The target was pyrimidine/purine nucleoside phosphorylase from Aliivibrio fischeri. Its site was a surface of beta strands and adjoining loops, offering aromatic rings, small nonpolar residues and exposed backbone to a nanobody.

Target sequence: MLTVNSYFEDKVKSIGFEQNSNAISVGVMLPGNYTFGTAAAEKMSVITGALTIKRSTDADWVTFSSGEDFSVEGNSSFEVKVEIETAYLCEYL

Starting nanobody: QLQLVESGGGLVQAGGSMRLSCAASRNVGFVYLGWHRQAPGKQRELVAKIIIAVPTYADSVKGRFTISRDNTKNTVYLQMNSLKVEDTAVYYCAAFSRDAAQWYWGQGTQVTVSS

Predicted complex (target, then binder):
């Protein structure tokens, strides 16, 4: 069963699924600035575009582009700046 | 304002079964859904959670309880089998909103298991 998630008035949407007992979502962010909370730890991979992010433990903003990934701790948050439409994969750990 | 409403609780004999439901007031598509419980004099504890479609259970309920979701009805379920007196508690539905960075909780439904 696919799970559709929508955030920030449809500016971010994703499709969630299970693969070999792993919780995964694939989504798109439109240009904008967002803040996401986490319950479980997450691994975010950029498919196309770029995400400029700042986690609660980061000193400065860091940009991740296509083919790169980053992790966010559970029970935390991260801020995201998106300049162009960006596709990503999220693995819930 | 999002609301979570539990139903299906009540009185059941030990060894029996019961199914709890939790309906969301609107379709928001949560990644993180779960059931927690609070027994008299105890702290609220996680019973089961489902991340997208992947369930995880507390050791005390593994093999007896099953969490599931129906996204077409905006509902999460807890099927409870082989109930024990120790399962007596108020059961709460919970959802985590990633864009609001907070948990939402239902009002709870009482489950009482008699011997």
């Amino acid at each position: 069963m696919l799970t559709v998630n929508s955030y920030f008035e449809d500016k971010v949407k994703s499709i969630g699924f299970e693969q070999n007992s792993n919780a995964i979502s694939v989504g798109v962010m439109l240009p904008g600035n967002y803040t996401f909370g986490t319950a479980a730890a997450e691994k975010m991979s950029v498919i196309t575009g770029a995400l400029t992010i700042k986690r609660s433990t980061d000193a400065d903003w860091v940009t991740f582009s296509s083919g790169e990934d980053f992790s966010v701790e559970g029970n935390s948050s991260f801020e995201v700046k998106v300049e162009i439409e960006t596709a990503y994969l999220c693995e819930y750990l | 304002q999002l609301q979570l409403v539990e139903s299906g609780g009540g009185l059941v004999q030990a060894g029996g079964s019961m199914r709890l439901s939790c309906a969301a007031s609107r379709n928001v598509g949560f990644v993180y859904l779960g059931w927690h419980r609070q027994a008299p004099g105890k702290q609220r504890e996680l019973v089961a959670k489902i991340i997208i479609a992947v369930p995880t259970y507390a050791d005390s309920v593994k093999g007896r309880f099953t969490i599931s979701r129906d996204n077409t009805k905006n509902t999460v379920y807890l099927q409870m089998n082989s109930l024990k007196v120790e399962d007596t508690a108020v059961y709460y539905c919970a959802a985590f909103s990633r864009d609001a960075a907070q948990w939402y909780w239902g009002q709870g439904t009482q489950v009482t298991v008699s011997s």

All structures and shifts in binding described here were computed predictions, and none was measured. Residues are numbered sequentially along each chain, without an antibody numbering scheme. Each step changed the working design, meaning the best nanobody up to that point.

## Step 1: positions 96 and 99

Changing phenylalanine 96 to isoleucine and aspartate 99 to glutamate, both in CDR3, gave a poorer predicted binder. The Phe96 ring had covered target Gly37, Thr38 and Ala39, whereas isoleucine reached only Ala39. Glu99 stayed against target Tyr7 and Phe8 and added a hydrogen bond to the Phe8 backbone. Reduced coverage, along with contacts lost by binder Val31 and Tyr32, may have outweighed the gains.

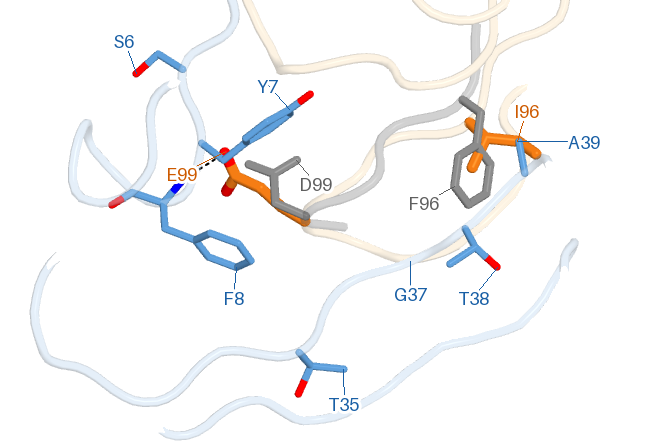
Phenylalanine 96 to isoleucine and aspartate 99 to glutamate near target Phe8 and Ala39, with old side chains gray, new ones orange and target residues blue. In every panel, a dashed line is a polar contact in that particular model; the text follows the consensus of the predictions, so the two can differ.

## Step 2: positions 99 and 101

With aspartate 99 to tyrosine and alanine 101 to asparagine, the nanobody was predicted to bind worse. Tyr99 met the same target rings as aspartate, Tyr7 and Phe8, while Asn101 rested against target Gly37, which alanine had only grazed. Binder Tyr32 and Arg98 each lost a hydrogen bond, so the extra bulk seemed to bring little in return.

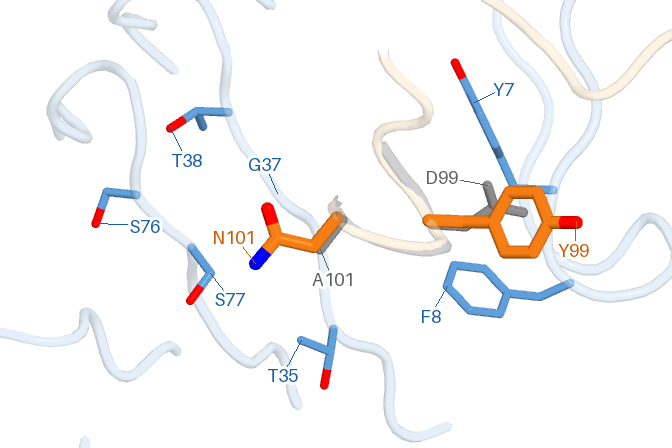
Aspartate 99 to tyrosine and alanine 101 to asparagine, with target Tyr7, Phe8 and Gly37.

## Step 3: positions 51 and 101

Isoleucine 51 to valine with alanine 101 to serine left predicted binding about the same. In CDR2, the smaller valine still reached target Ala23 and Tyr92. The serine hydroxyl formed a hydrogen bond to the target's Gly37 backbone, while binder Tyr32 lost its bond to the target's Ala40 backbone. The starting nanobody remained the working design.

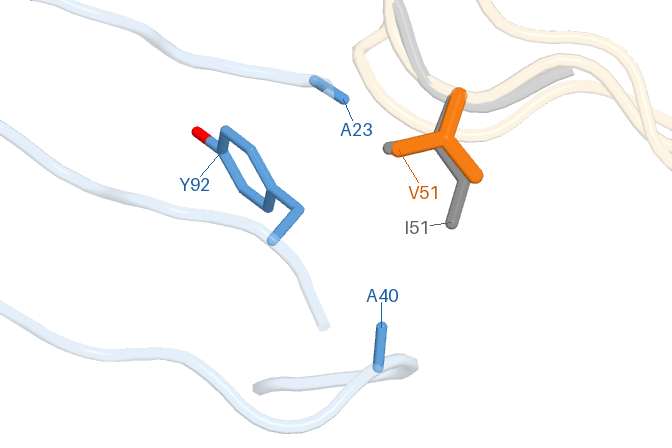
Isoleucine 51 to valine, beside target Ala23, Ala40 and Tyr92.

## Step 4: positions 32 and 99

Changing tyrosine 32 to methionine and aspartate 99 to phenylalanine made a far poorer predicted binder. Tyr32, in CDR1, had lain against target Ala39, Ala40 and Tyr92, with hydrogen bonds to Glu42 and the Ala40 backbone. Methionine retained only the Ala39 contact, suggesting that a flexible chain filled this space less well than a ring. Phe99 kept its target neighbours, but removing the aspartate could also have mattered.

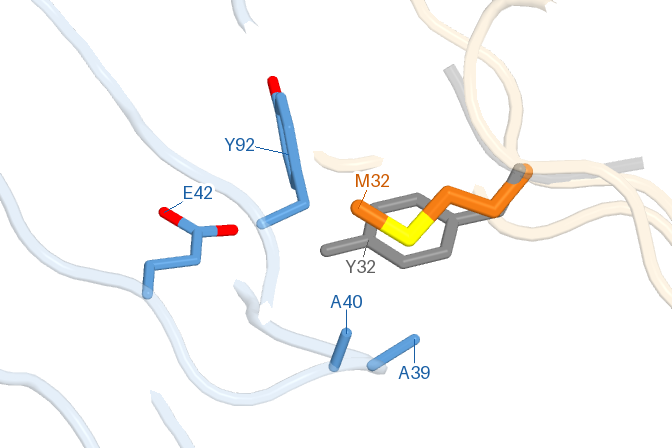
Tyrosine 32 to methionine, with target Ala39, Ala40, Glu42 and Tyr92.

## Step 5: positions 30 and 31

Phenylalanine 30 to serine and valine 31 to phenylalanine made no appreciable difference to predicted binding. Phe30 had hardly met the target, while serine contacted target Asn5 and Tyr7 and hydrogen bonded to the Ser6 backbone. Val31 had touched target Tyr92, but its larger replacement found no stable partner. Gain and loss may have cancelled, and neither change was kept.

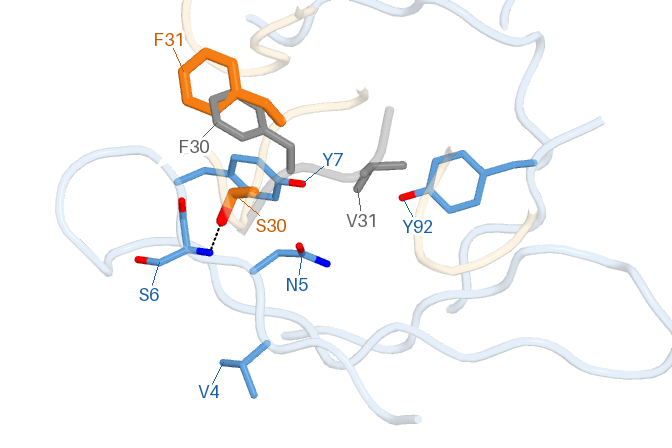
Phenylalanine 30 to serine and valine 31 to phenylalanine, near target Asn5, Ser6, Tyr7 and Tyr92.

## Step 6: positions 52 and 98

The design carrying isoleucine 52 to alanine and arginine 98 to lysine was predicted to bind worse. Ile52 had spanned target Gly16, Phe17, Ala23, Ile24 and Tyr92. Alanine kept only Tyr92, though its backbone bonded to target Thr3. Lysine preserved arginine's salt bridge to target Glu42 but lost the Tyr92 contact and the hydrogen bond to Tyr7. Either loss of packing could explain the result.

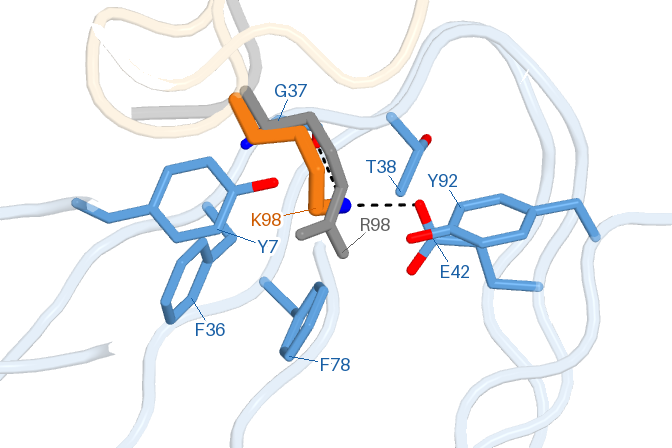
Arginine 98 to lysine, among target Tyr7, Phe36, Glu42 and Tyr92.

## Step 7: positions 29 and 101

Glycine 29 to histidine with alanine 101 to serine produced a better predicted binder, which became the working design. Gly29 had only brushed target Val4 and Asn5. Histidine hydrogen bonded to the Val4 backbone and used its own backbone to bond with Asn5, while Ser101 again reached the target's Gly37 backbone. Since that serine had appeared in the neutral step 3, position 29 was a plausible contributor, although neither change was tested alone.

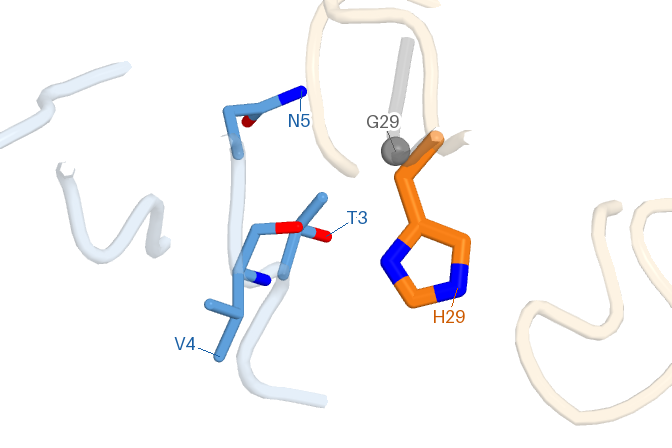
Glycine 29 to histidine, alongside target Thr3, Val4 and Asn5.

## Step 8: positions 31 and 51

After changing valine 31 to isoleucine and isoleucine 51 to asparagine, the nanobody was predicted to bind much worse. Both positions kept their partners, and Ile31 added target Asn5. However, Asn51 put a polar amide against target Ala23 and Tyr92 with no hydrogen bond to the target, probably a costly place to shed water. Binder Asn71 and Arg98 also lost their respective hydrogen bonds to target Thr3 and Tyr7.

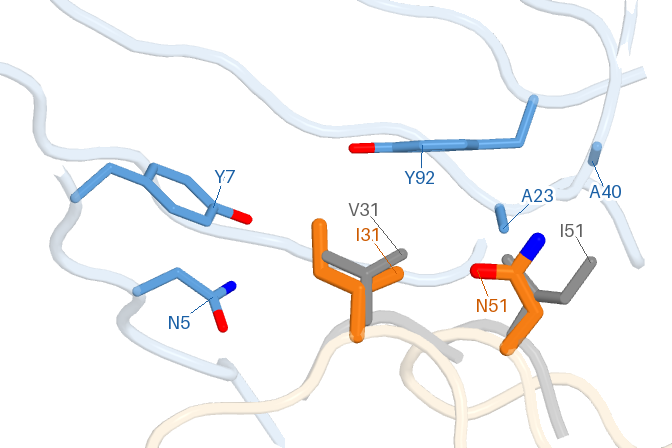
Valine 31 to isoleucine and isoleucine 51 to asparagine, with target Asn5, Ala23 and Tyr92.

## Step 9: positions 51 and 54

Isoleucine 51 to leucine plus valine 54 to leucine yielded a poorer predicted binder. Leu51 newly reached target Ala40, and Leu54 lay against target Glu18, Ser21, Asn22 and Ala23, as valine had. Despite some gains elsewhere, binder Tyr32 lost target Ala39 and Ala40, and binder Val31 lost target Tyr92. The reshaped CDR2 side chains may have crowded CDR1.

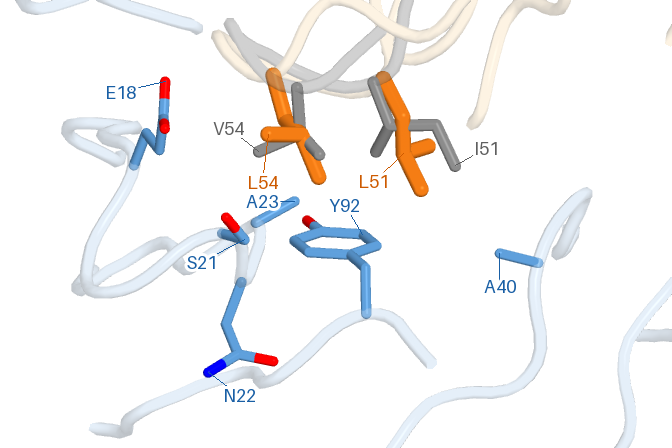
Isoleucine 51 to leucine and valine 54 to leucine, near target Glu18, Ala23, Ala40 and Tyr92.

## Step 10: positions 54 and 98

With valine 54 to isoleucine and arginine 98 to threonine, the design was predicted to bind far worse. Position 54 kept the same neighbours. Thr98 held the backbone hydrogen bond to target Gly37 and still touched Tyr7 and Phe36, but it lost the Glu42 salt bridge, the Tyr7 hydrogen bond and the Tyr92 contact. Its short, neutral side chain looked the likelier cause.

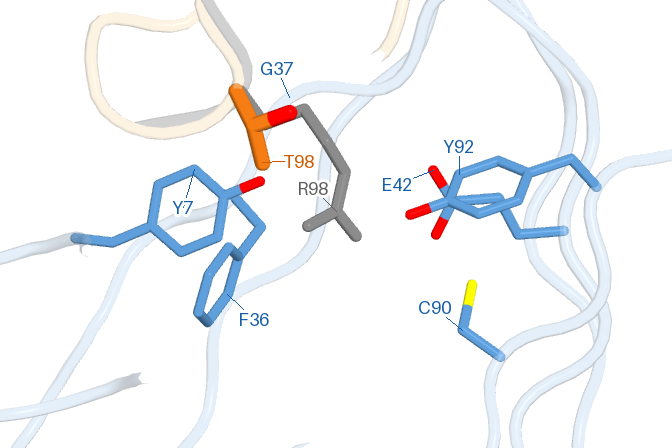
Arginine 98 to threonine, with target Tyr7, Phe36, Gly37, Glu42 and Tyr92.

## Step 11: positions 29 and 32

Histidine 29 to isoleucine and tyrosine 32 to histidine gave a nanobody predicted to bind better, and both joined Ser101 in the working design. Ile29 kept the backbone bond to target Asn5 but gave up the bond to Val4. His32 preserved ring contacts with target Ala39, Ala40 and Tyr92 without bonding to Glu42. The contacts did not explain the improvement, though they suggested that both lost bonds were dispensable.

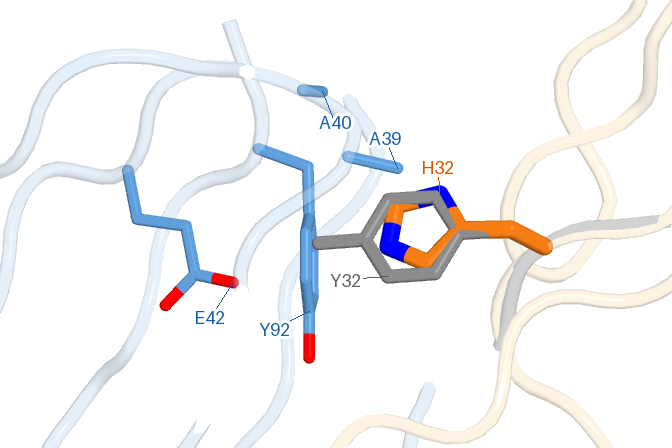
Tyrosine 32 to histidine, beside target Ala39, Ala40, Glu42 and Tyr92.

## Step 12: positions 96 and 101

Changing phenylalanine 96 to asparagine and serine 101 to tyrosine resulted in a much poorer predicted binder. Like isoleucine earlier, Asn96 touched target Ala39 but left Gly37 and Thr38. Tyr101 exchanged serine's bond to target Gly37 for contact and a hydrogen bond with Thr35, and binder Arg98 lost target Tyr92. Together, the changes probably loosened the fit of CDR3.

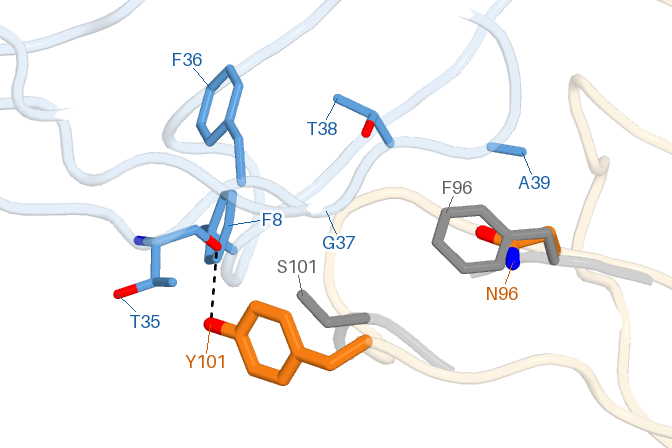
Phenylalanine 96 to asparagine and serine 101 to tyrosine, along target Thr35 through Ala39.

## Step 13: positions 52 and 99

A design with isoleucine 52 to valine and aspartate 99 to tyrosine was predicted to bind far worse. Valine, shorter by a carbon, no longer reached target Ile24. Tyr99 kept target Phe8 but lost Tyr7, and binder Arg98 parted from target Tyr92. An aromatic residue at 99 had again accompanied a setback, though its share could not be separated from valine's.

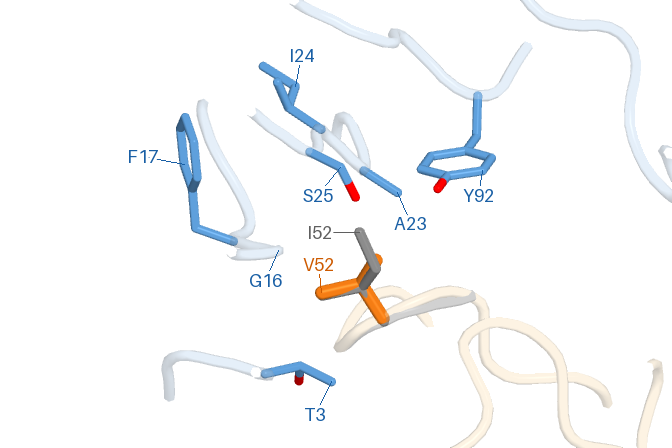
Isoleucine 52 to valine, among target Gly16, Phe17, Ala23, Ile24 and Tyr92.

## Step 14: positions 29 and 101

Returning isoleucine 29 to glycine and serine 101 to alanine made a poorer predicted binder. The hydrogen bonds to target Asn5 and Gly37 gave way to glancing contacts, and binder Arg98 lost target Tyr92. This echoed step 7 in reverse, supporting the value of the pair without distinguishing between them.

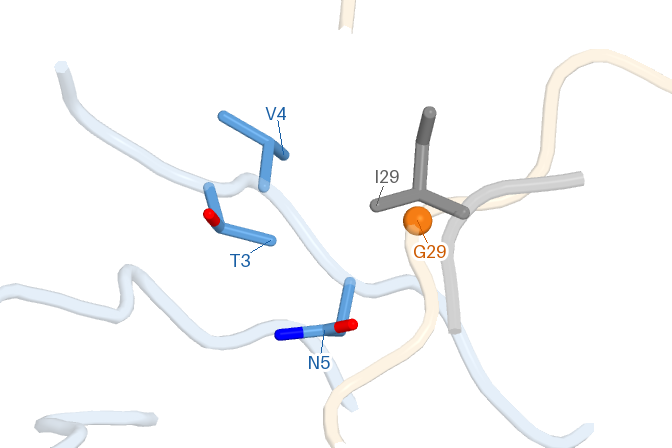
Isoleucine 29 to glycine, next to target Thr3, Val4 and Asn5.

## Step 15: positions 32 and 52

Histidine 32 to tyrosine with isoleucine 52 to valine gave a design predicted to bind worse. Tyrosine recovered its hydrogen bond to target Glu42, while valine again fell short of target Ile24. The lost packing may have outweighed that bond, or histidine may simply have suited position 32 better.

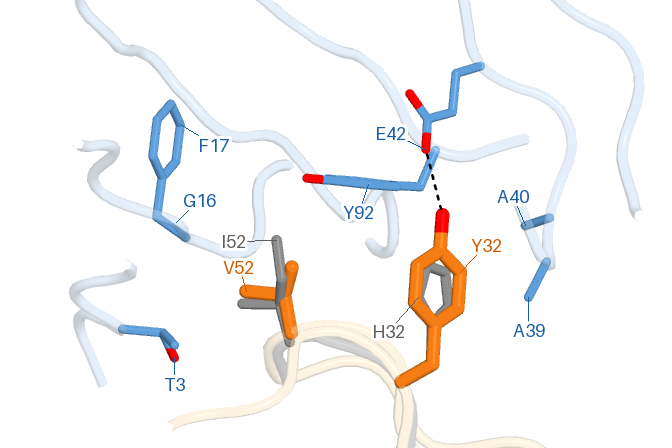
Histidine 32 to tyrosine and isoleucine 52 to valine, with target Phe17, Ala40, Glu42 and Tyr92.

## Step 16: positions 96 and 101

Phenylalanine 96 to tyrosine and serine 101 to asparagine led to a poorer predicted binder. Tyr96 retained the ring's contacts and added a hydrogen bond to the target's Thr38 backbone. Asn101 touched target Gly37 without serine's bond, while binder His32 lost target Ala40 and binder Arg98 lost target Tyr92. New hydrogen bonds, including ones from binder Arg98 and Asp99, apparently did not compensate.

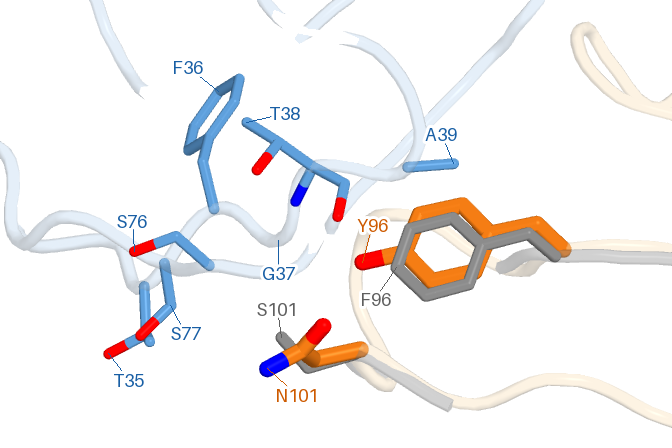
Phenylalanine 96 to tyrosine and serine 101 to asparagine, near target Gly37, Thr38 and Ala39.

## What the predictions favored

The best design came from step 11 and was predicted to bind far better than the start. Its net changes were glycine 29 to isoleucine, tyrosine 32 to histidine and alanine 101 to serine.

Final nanobody: QLQLVESGGGLVQAGGSMRLSCAASRNVIFVHLGWHRQAPGKQRELVAKIIIAVPTYADSVKGRFTISRDNTKNTVYLQMNSLKVEDTAVYYCAAFSRDASQWYWGQGTQVTVSS

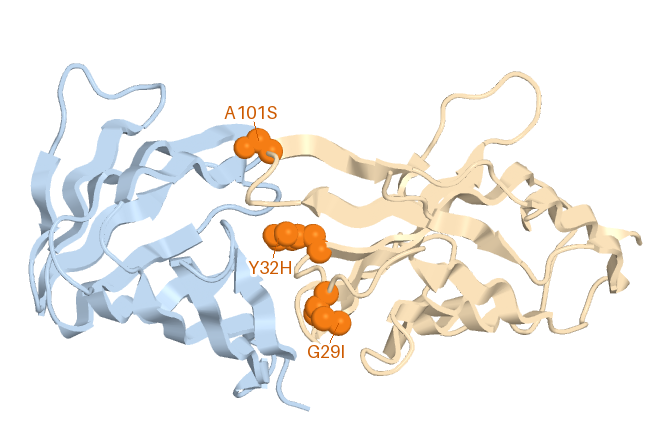
The final complex, with the target pale blue, the binder pale orange and side chains differing from the start as orange spheres.

Because changes came in pairs, preferences at single positions remained inferences. The modelled interface centred on target Tyr92, contacted by binder Val31, His32, Ile51, Ile52 and Arg98. In the binder's CDR1, the predictions favored a ring at 32 and a residue at 29 whose backbone bonded to target Asn5. In CDR2 they favored branched nonpolar side chains: isoleucine or valine at 51, the full reach of isoleucine at 52, and valine at 54.

In CDR3 they favored Phe96 across target Gly37 to Ala39, the long, positive Arg98 reaching target Glu42, Asp99 beside target Tyr7 and Phe8, and a small hydroxyl at 101 for the target's Gly37 backbone. They argued against shrinking binder positions 52, 96 or 98, putting an amide at 51, placing an aromatic ring at 99, or trading established packing for extra hydrogen bonds.